Reading a nanobody interface on a VapC family toxin, round by round

The target is a type II toxin-antitoxin system VapC family toxin from bacteria: MPEIFVDTVAWIALVNTRDSLHEKAKEVFANLRRRNYQFVTTEFVFLEFANALSAPDFRAKAAIFIEGLRKSAEIEIIPASSELFRLGFELYKNRSDKEWSIVDCISFIVMEEMKISEAFTEDHHFEQAGFIKLL

The starting binder is a nanobody, numbered sequentially along the chain shown: QVQLVESGGGLVQAGGSLRLSCAASGFTSSNYLVAWYRQAPGKEREWVAAIIPRTGSTRYADSVKGRFTISRDNAKNTVYLQMNSLKPEDTAVYYCNVFAIDDDLRIHDYWGQGTQVTVSA

Predicted starting complex, target first:
Amino acid sequence: MPEIFVDTVAWIALVNTRDSLHEKAKEVFANLRRRNYQFVTTEFVFLEFANALSAPDFRAKAAIFIEGLRKSAEIEIIPASSELFRLGFELYKNRSDKEWSIVDCISFIVMEEMKISEAFTEDHHFEQAGFIKLL
Amino acid sequence: QVQLVESGGGLVQAGGSLRLSCAASGFTSSNYLVAWYRQAPGKEREWVAAIIPRTGSTRYADSVKGRFTISRDNAKNTVYLQMNSLKPEDTAVYYCNVFAIDDDLRIHDYWGQGTQVTVSA
Repeated sequence: MPEIFVDTVAWIALVNTRDSLHEKAKEVFANLRRRNYQFVTTEFVFLEFANALSAPDFRAKAAIFIEGLRKSAEIEIIPASSELFRLGFELYKNRSDKEWSIVDCISFIVMEEMKISEAFTEDHHFEQAGFIKLL
Repeated sequence: QVQLVESGGGLVQAGGSLRLSCAASGFTSSNYLVAWYRQAPGKEREWVAAIIPRTGSTRYADSVKGRFTISRDNAKNTVYLQMNSLKPEDTAVYYCNVFAIDDDLRIHDYWGQGTQVTVSA
């Protein structure tokens, strides 16, 4: 079963019908589902997602969306852990030549450990880290 | 098919009251959000209030807290916005919005056509 990592920007594009990437994200997501992809993400990505959608007008929508994703067998959510934070922070600290956020670094650690080469994201940092972006 | 029927708008003097209704039907999810938005001339659409009908959980924009009340009648699939102590600043087109994610991970984001509320000084 092929696996793809889902980044914050893709979740935002899916939930917000007025996002400039909404239609493209919807098409990519539907295509990957037809191809029986397992979608992998992290609780750190969900923290970033929820923080971005904290305004009262979107907060409730974000919550309903996350609850829906947690019920799906197609979505694997890697729990937040001190160990994952530590590993991501070491990468963050050691790549002072990059503009990678700590959430990006954690995502890269997960992708390497699970041997996932594809990312559902528009973020060029994933390409810089050697992954194939699909949005 | 999801259908939204808005009603209850009109002209009222400052200090008066109106009750808006949003009748929503045709969706199968019991976990959905109903929200009211408004748009005044020349301004961006802004959120007013929301309710999760399954739980009765409600939220309000700061500008309407204490004056507006959102409520539900689940037997009629209808959500109400009771607007008291109306001010000229509340003049806007009010829109009902229904948001849900279904078991197939599809987003349902439905909007009504809007109802005009005009508050005269």

Every structure and every change in binding described here was computed rather than measured at the bench, so whether any of these designs really binds is unknown.

What happens when two acids go in at once, p.Arg59Glu in CDR2 and p.Phe99Glu in CDR3? The binder's Arg59 sits close to the target's own Arg59, like charge facing like. The binder's Phe99 rests against Val15, Lys61 and Ile64 of the target.

Result: The predicted effect is neutral, and the running best stays as it was. Glu59 now forms a salt bridge with the target's Arg59, and Glu99 forms one with Lys61. Against that, the hydrogen bonds from the binder's Tyr37, Asn97 and Asp109 to the target disappear. Probably the new charge attraction roughly pays for the lost greasy contact and hydrogen bonds.

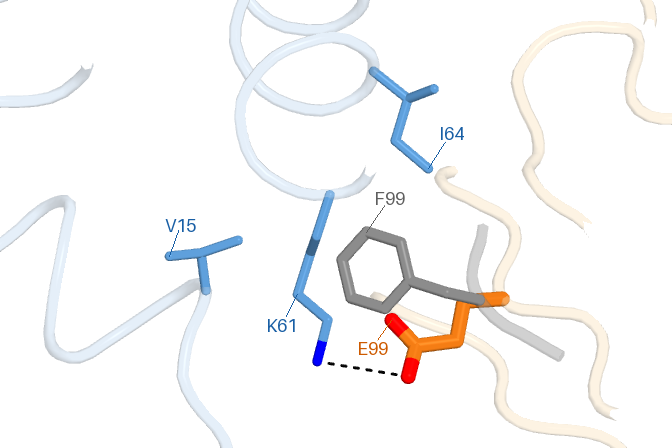
Close-up of p.Phe99Glu with target residues Val15, Lys61 and Ile64; the old side chain is gray, the new one orange and the target's residues blue. Dashes in these pictures mark polar contacts in a single prediction; a bond that most other predictions lack is treated as absent in the text.

Can smaller or more polar side chains serve at p.Tyr32Asp in CDR1 and p.Asn97Ser in CDR3? Tyr32 only grazes the target's Ile64, while Asn97 hydrogen-bonds to Lys61.

Result: Predicted affinity falls, and the replacements are not kept. Asp32 still only brushes Ile64, and Ser97 has no steady contact with the target. The binder's Asp104 gains a salt bridge with the target's Arg33, which evidently isn't enough. Serine's shorter side chain may leave Lys61 without its partner, though the two replacements can't be separated here.

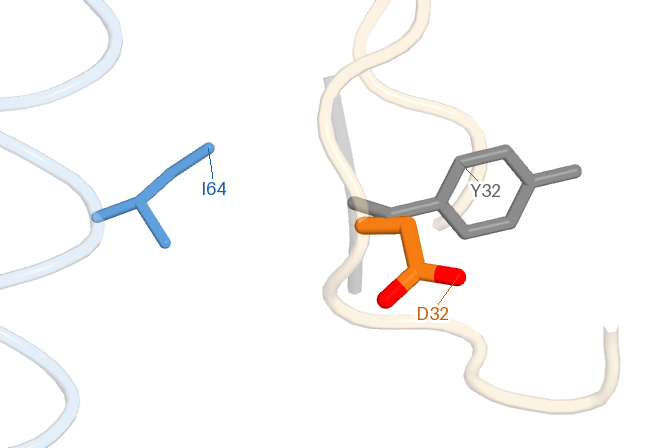
Close-up of p.Tyr32Asp with target residue Ile64.

How does the interface respond to three small polar residues, p.Tyr32Asn in CDR1 with p.Ile107Ser and p.Asp109Ser in CDR3? Tyr32 has its light touch on Ile64. Ile107 lies against the target's Phe65, and Asp109 hydrogen-bonds to Thr17 and forms a salt bridge with Lys61.

Result: The predicted effect is strongly negative, and the running best is unchanged. The model no longer settles on a reliable placement, so there are no new contacts to read. Serine offers neither isoleucine's greasy surface nor aspartate's charge, which may explain the drop, but the round doesn't say which replacement matters most.

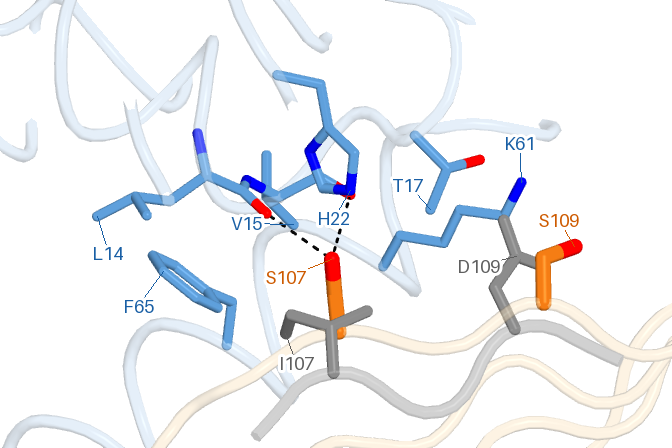
Close-up of p.Ile107Ser and p.Asp109Ser with target residues Leu14, Val15, Thr17, His22, Lys61 and Phe65.

Will one greasy side chain do as well as another in CDR3? This round pairs p.Phe99Leu with p.Ile107Met. Phe99 covers Val15, Lys61 and Ile64 on the target, and Ile107 covers Phe65.

Result: Predicted affinity falls sharply, and neither replacement is carried forward. The binding pose becomes uncertain. Both new residues are still hydrophobic, so greasiness alone doesn't seem to be enough; shape probably counts too. Which of the two positions is the more sensitive remains open.

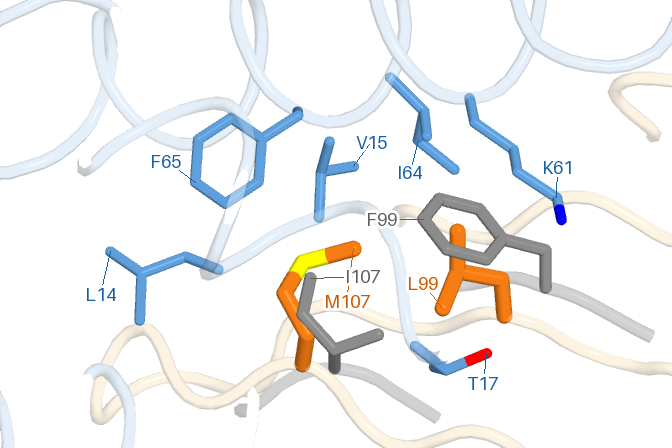
Close-up of p.Phe99Leu and p.Ile107Met with target residues Leu14, Val15, Thr17, Lys61, Ile64 and Phe65.

What if a longer side chain goes into CDR1 and an aromatic one into CDR3, as p.Leu33Met and p.Leu105Tyr? Leu33 sits on the target's Ala60 and Lys61. Leu105 nestles among Phe29, Leu69, Ser72 and Ile75.

Result: The predicted effect is negative, and large. The earlier design remains the running best, and the model can't place the variant with confidence. Tyrosine is bulkier than leucine and carries a polar hydroxyl, so it may suit the mostly greasy surroundings of position 105 poorly, but Met33 could also contribute.

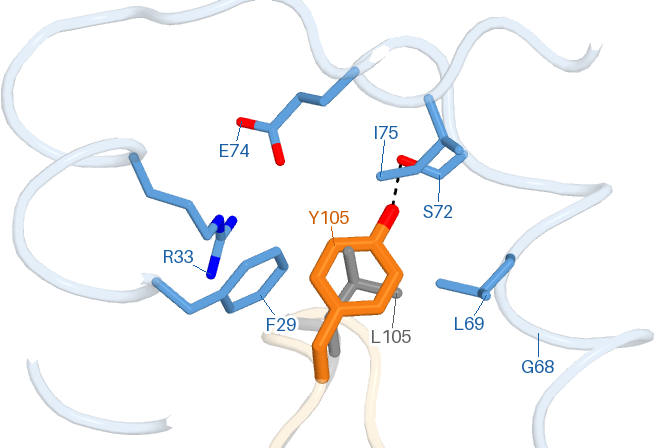
Close-up of p.Leu105Tyr with target residues Phe29, Arg33, Gly68, Leu69, Ser72, Glu74 and Ile75.

Does position 99 need an aromatic ring? Here p.Phe99Ile is made alone in CDR3, replacing the ring that lies over Val15, Lys61 and Ile64 with a branched, greasy side chain.

Result: Predicted affinity drops a long way, and phenylalanine stays. No dependable pose emerges. Because this is a single replacement, the loss belongs to position 99 itself. Isoleucine is hydrophobic but smaller and has no ring, so it probably can't cover the same surface.

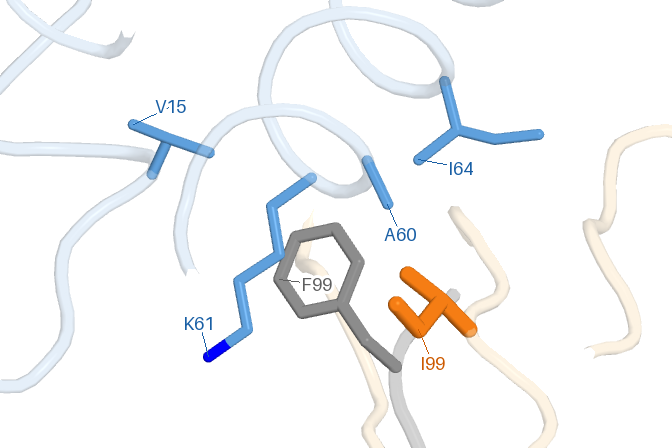
Close-up of p.Phe99Ile with target residues Val15, Ala60, Lys61 and Ile64.

Could a short acid work at position 99 if its surroundings change too? The round combines p.Tyr32Phe in CDR1 with p.Phe99Asp and p.Asp104Tyr in CDR3. Tyr32 grazes Ile64, Phe99 covers Val15, Lys61 and Ile64, and the backbone of Asp104 hydrogen-bonds to the target's Arg33.

Result: The predicted effect is again strongly negative, and the running best stands. The interface can't be modelled with confidence. Aspartate is small and charged where phenylalanine had been broad and greasy, a likely handicap, but with three replacements together the blame can't be assigned.

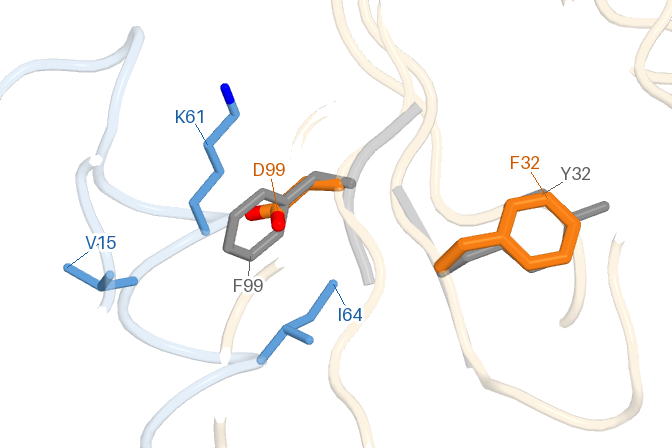
Close-up of p.Phe99Asp and p.Tyr32Phe, the variant laid onto the earlier design's pose, with target residues Val15, Lys61 and Ile64.

How much rests on the acid near the end of CDR3? In p.Asp109Pro, a single replacement, the residue that hydrogen-bonds to Thr17 and pairs its charge with Lys61 becomes proline.

Result: Predicted affinity falls steeply, and Asp109 is retained. The variant has no trustworthy pose. Proline's side chain can neither carry a charge nor form a hydrogen bond, so the likely reason is that nothing replaces what aspartate offered to Thr17 and Lys61.

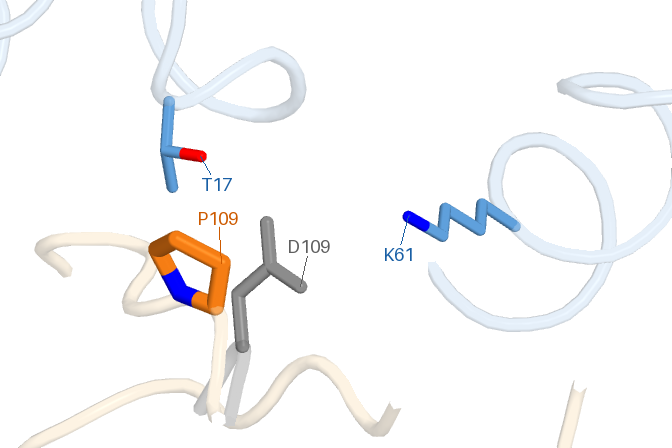
Close-up of p.Asp109Pro, the variant laid onto the earlier design's pose, with target residues Thr17 and Lys61.

What does a large aromatic residue do at position 97? The round makes p.Asn97Tyr alone in CDR3, where Asn97 hydrogen-bonds to the target's Lys61.

Result: The predicted effect is positive, and Tyr97 is carried forward into the new running best. It keeps a hydrogen bond to Lys61 and also lies against Lys61 and Thr17. Elsewhere, the binder's Asn31 gains a hydrogen bond to Glu67, while Tyr37 loses its bond to the backbone of Asp57. Tyrosine probably helps by adding broad contact while keeping a polar group for Lys61.

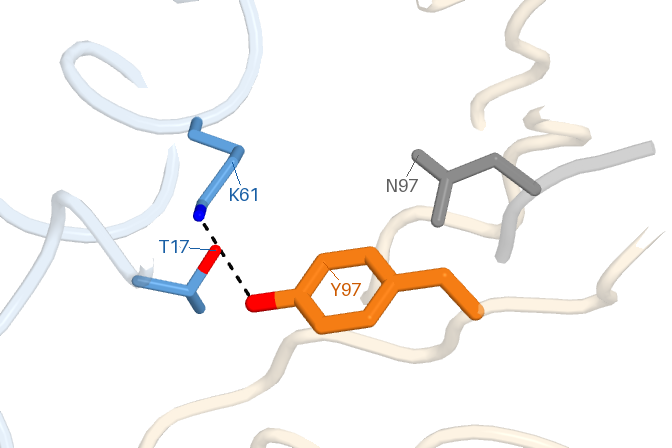
Close-up of p.Asn97Tyr with target residues Thr17 and Lys61.

Can the middle of CDR3 give up its acids? This round makes p.Ala100Gly, p.Asp103Ser and p.Asp104Ser. Ala100 has no steady contact. The backbone of Asp103 hydrogen-bonds to the target's Ser72, and Asp104 meets Arg33 through both a backbone hydrogen bond and a salt bridge.

Result: Predicted affinity rises, and all three replacements join the running best. Ser103 and Ser104 keep the backbone hydrogen bonds, though the salt bridge to Arg33 is gone. Gly100 just reaches Ile64, Phe99 regains Val15, and Leu105 touches Ile75. These modest shifts don't clearly explain the gain, and it can't be credited to any one replacement.

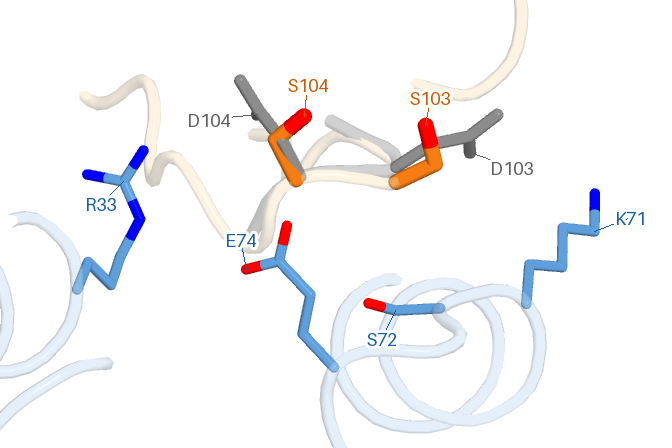
Close-up of p.Asp103Ser and p.Asp104Ser with target residues Arg33, Lys71, Ser72 and Glu74.

Does the positive charge at position 54 matter? Arg54, in CDR2, makes no steady contact with the target, and p.Arg54Leu swaps it for a greasy residue.

Result: Predicted affinity holds level, so the running best keeps Arg54. Leu54 has no steady contact either. A side chain that isn't engaged has little to lose, which probably accounts for the flat outcome.

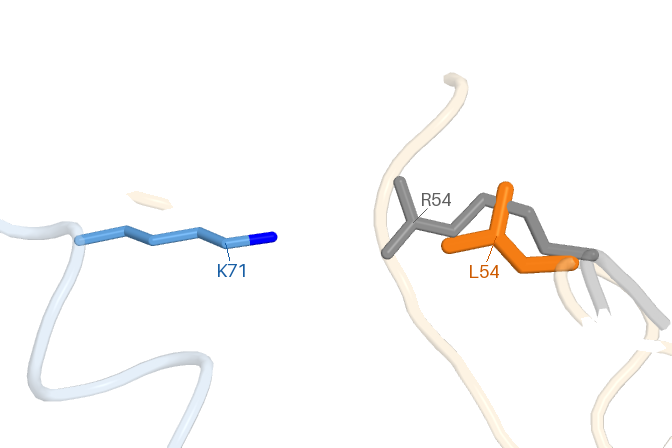
Close-up of p.Arg54Leu with target residue Lys71.

How do polar replacements fare along the updated CDR3? The round makes p.Phe99Ser, p.Gly100Asn and p.Ser103Thr. Phe99 now covers Val15, Lys61, Ile64 and Phe65, Gly100 just meets Ile64, and the backbone of Ser103 bonds to Ser72.

Result: The predicted effect is negative by a wide margin, and the running best doesn't change. The pose is no longer reliable. Serine is too small and polar to replace phenylalanine's greasy cover, which may be much of the problem, but the other two replacements came along with it.

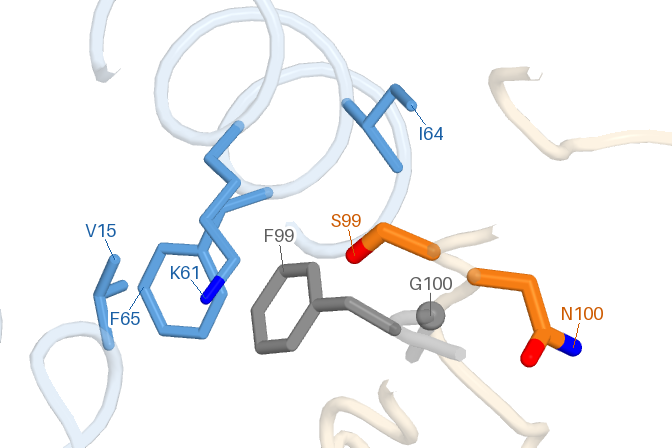
Close-up of p.Phe99Ser and p.Gly100Asn with target residues Val15, Lys61, Ile64 and Phe65.

Can residues that don't touch the target still change the outcome? The pair is p.Thr55Asp in CDR2 and p.His108Tyr in CDR3. Neither Thr55 nor His108 has a steady contact.

Result: Predicted affinity rises, and both replacements are carried forward. Asp55 and Tyr108 make no steady contact themselves. Around them, however, Arg54 gains a salt bridge with the target's Glu67, Leu33 reaches Ile64, and Asn31 trades its bond to Glu67 for one to the backbone of Ile64. The benefit may come indirectly through these neighbours, but the contacts don't show how, or which replacement is responsible.

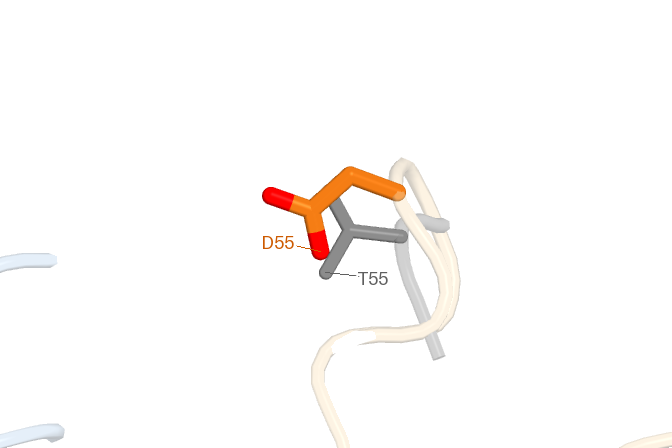
Close-up of p.Thr55Asp, with no target residue close enough to be drawn.

What does tyrosine do at position 105 on its own? In the running best, Leu105 of CDR3 touches Phe29, Phe39, Leu69, Ser72, Glu74 and Ile75. The round makes only p.Leu105Tyr.

Result: Predicted affinity falls sharply, and leucine stays. Tyr105 keeps Phe29, Ser72 and Ile75 but loses the other three, and the backbone hydrogen bond from Ser103 to Ser72 goes as well. The larger side chain probably fits this site poorly. Here tyrosine alone is enough to cause the drop, which the earlier pairing with Met33 couldn't show.

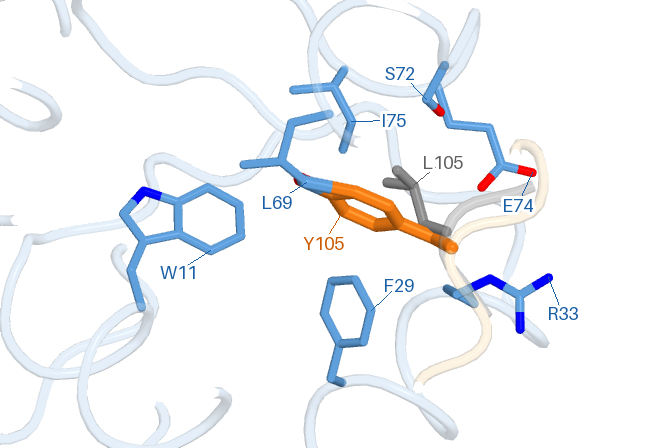
Close-up of p.Leu105Tyr with target residues Trp11, Phe29, Arg33, Leu69, Ser72, Glu74 and Ile75.

Is tyrosine's hydroxyl the difficulty, or its ring? With p.Leu105Phe, the same leucine, with the same six neighbours, gives way to an aromatic residue without a hydroxyl.

Result: The predicted effect is strongly negative, and the running best still has Leu105. Phe105 keeps all six contacts and adds Arg33, yet Ser103 again loses its bond to Ser72. More contact is clearly not always better. Since both aromatic residues fail in the predictions, the ring's bulk is a likelier culprit than the hydroxyl.

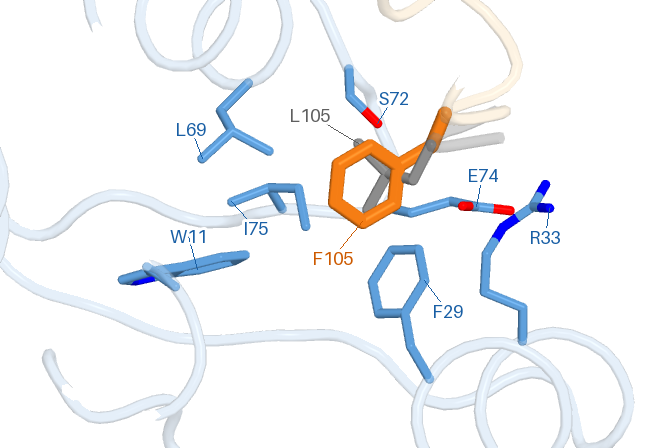
Close-up of p.Leu105Phe with target residues Trp11, Phe29, Arg33, Leu69, Ser72, Glu74 and Ile75.

Can three contact positions across the loops change together? The round makes p.Leu33Phe in CDR1, p.Ile52Gln in CDR2 and p.Asp109Ser in CDR3. Leu33 covers Ala60, Lys61 and Ile64, Ile52 sits on Ile64, and Asp109 now hydrogen-bonds to His22.

Result: Predicted affinity falls a long way, and none of the three is kept. Phe33 holds only Ile64, Gln52 skims Ala60 and Ile64, and Ser109 has just a faint touch on Thr17. Asn31 also loses its bond to the backbone of Ile64. Swapping greasy and charged groups for less suitable ones probably weakens several contacts at once, but their shares can't be separated.

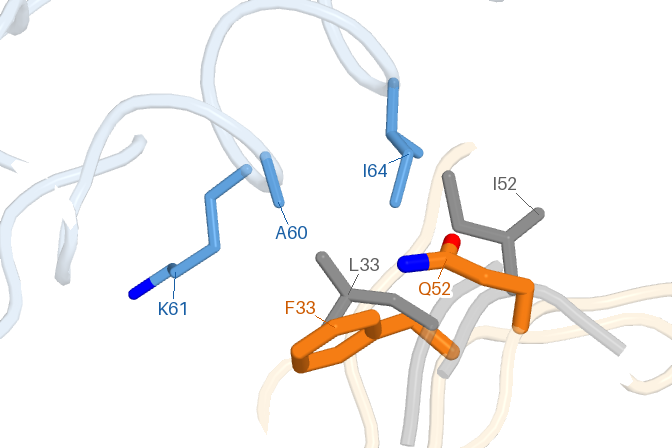
Close-up of p.Leu33Phe and p.Ile52Gln with target residues Ala60, Lys61 and Ile64.

The overall best is the design from the round that added Asp55 and Tyr108, with Tyr97, Gly100, Ser103 and Ser104 already in place. Its predicted affinity is far above the start's: QVQLVESGGGLVQAGGSLRLSCAASGFTSSNYLVAWYRQAPGKEREWVAAIIPRDGSTRYADSVKGRFTISRDNAKNTVYLQMNSLKPEDTAVYYCYVFGIDSSLRIYDYWGQGTQVTVSA

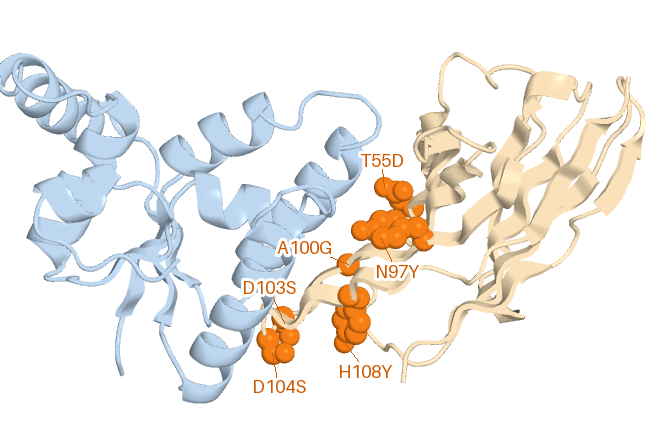
The whole final complex, with the target pale blue, the binder pale orange and the side chains that differ from the start shown as orange spheres.

What does this target want from a binder? The predictions favor a greasy CDR3 core with well-chosen polar contacts around it. Position 99 is best served by phenylalanine over Val15, Lys61, Ile64 and Phe65. Isoleucine fails there alone; leucine, aspartate and serine fail only in company. Glutamate held level alongside Glu59, so an acid isn't ruled out. Position 105 wants leucine, and both tyrosine and phenylalanine are best avoided.

Near Lys61, tyrosine at position 97 is favored for combining contact with a hydrogen bond. Aspartate at position 109 looks worth keeping: proline fails alone, and serine fails in both combinations that include it. Serines at 103 and 104 fit a design that keeps its backbone hydrogen bonds to Ser72 and Arg33, though their own share of the gain is unknown.

Leu33, Ile52 and Ile107 supply greasy contact, and keeping them is the cautious choice, since their replacements were tried only in combinations that lost. Arg54 could be swapped without a predicted cost before it reached Glu67; whether that still holds is untested. Finally, Asp55 and Tyr108 suggest that residues outside the contact surface deserve attention too, even when the contacts can't say why.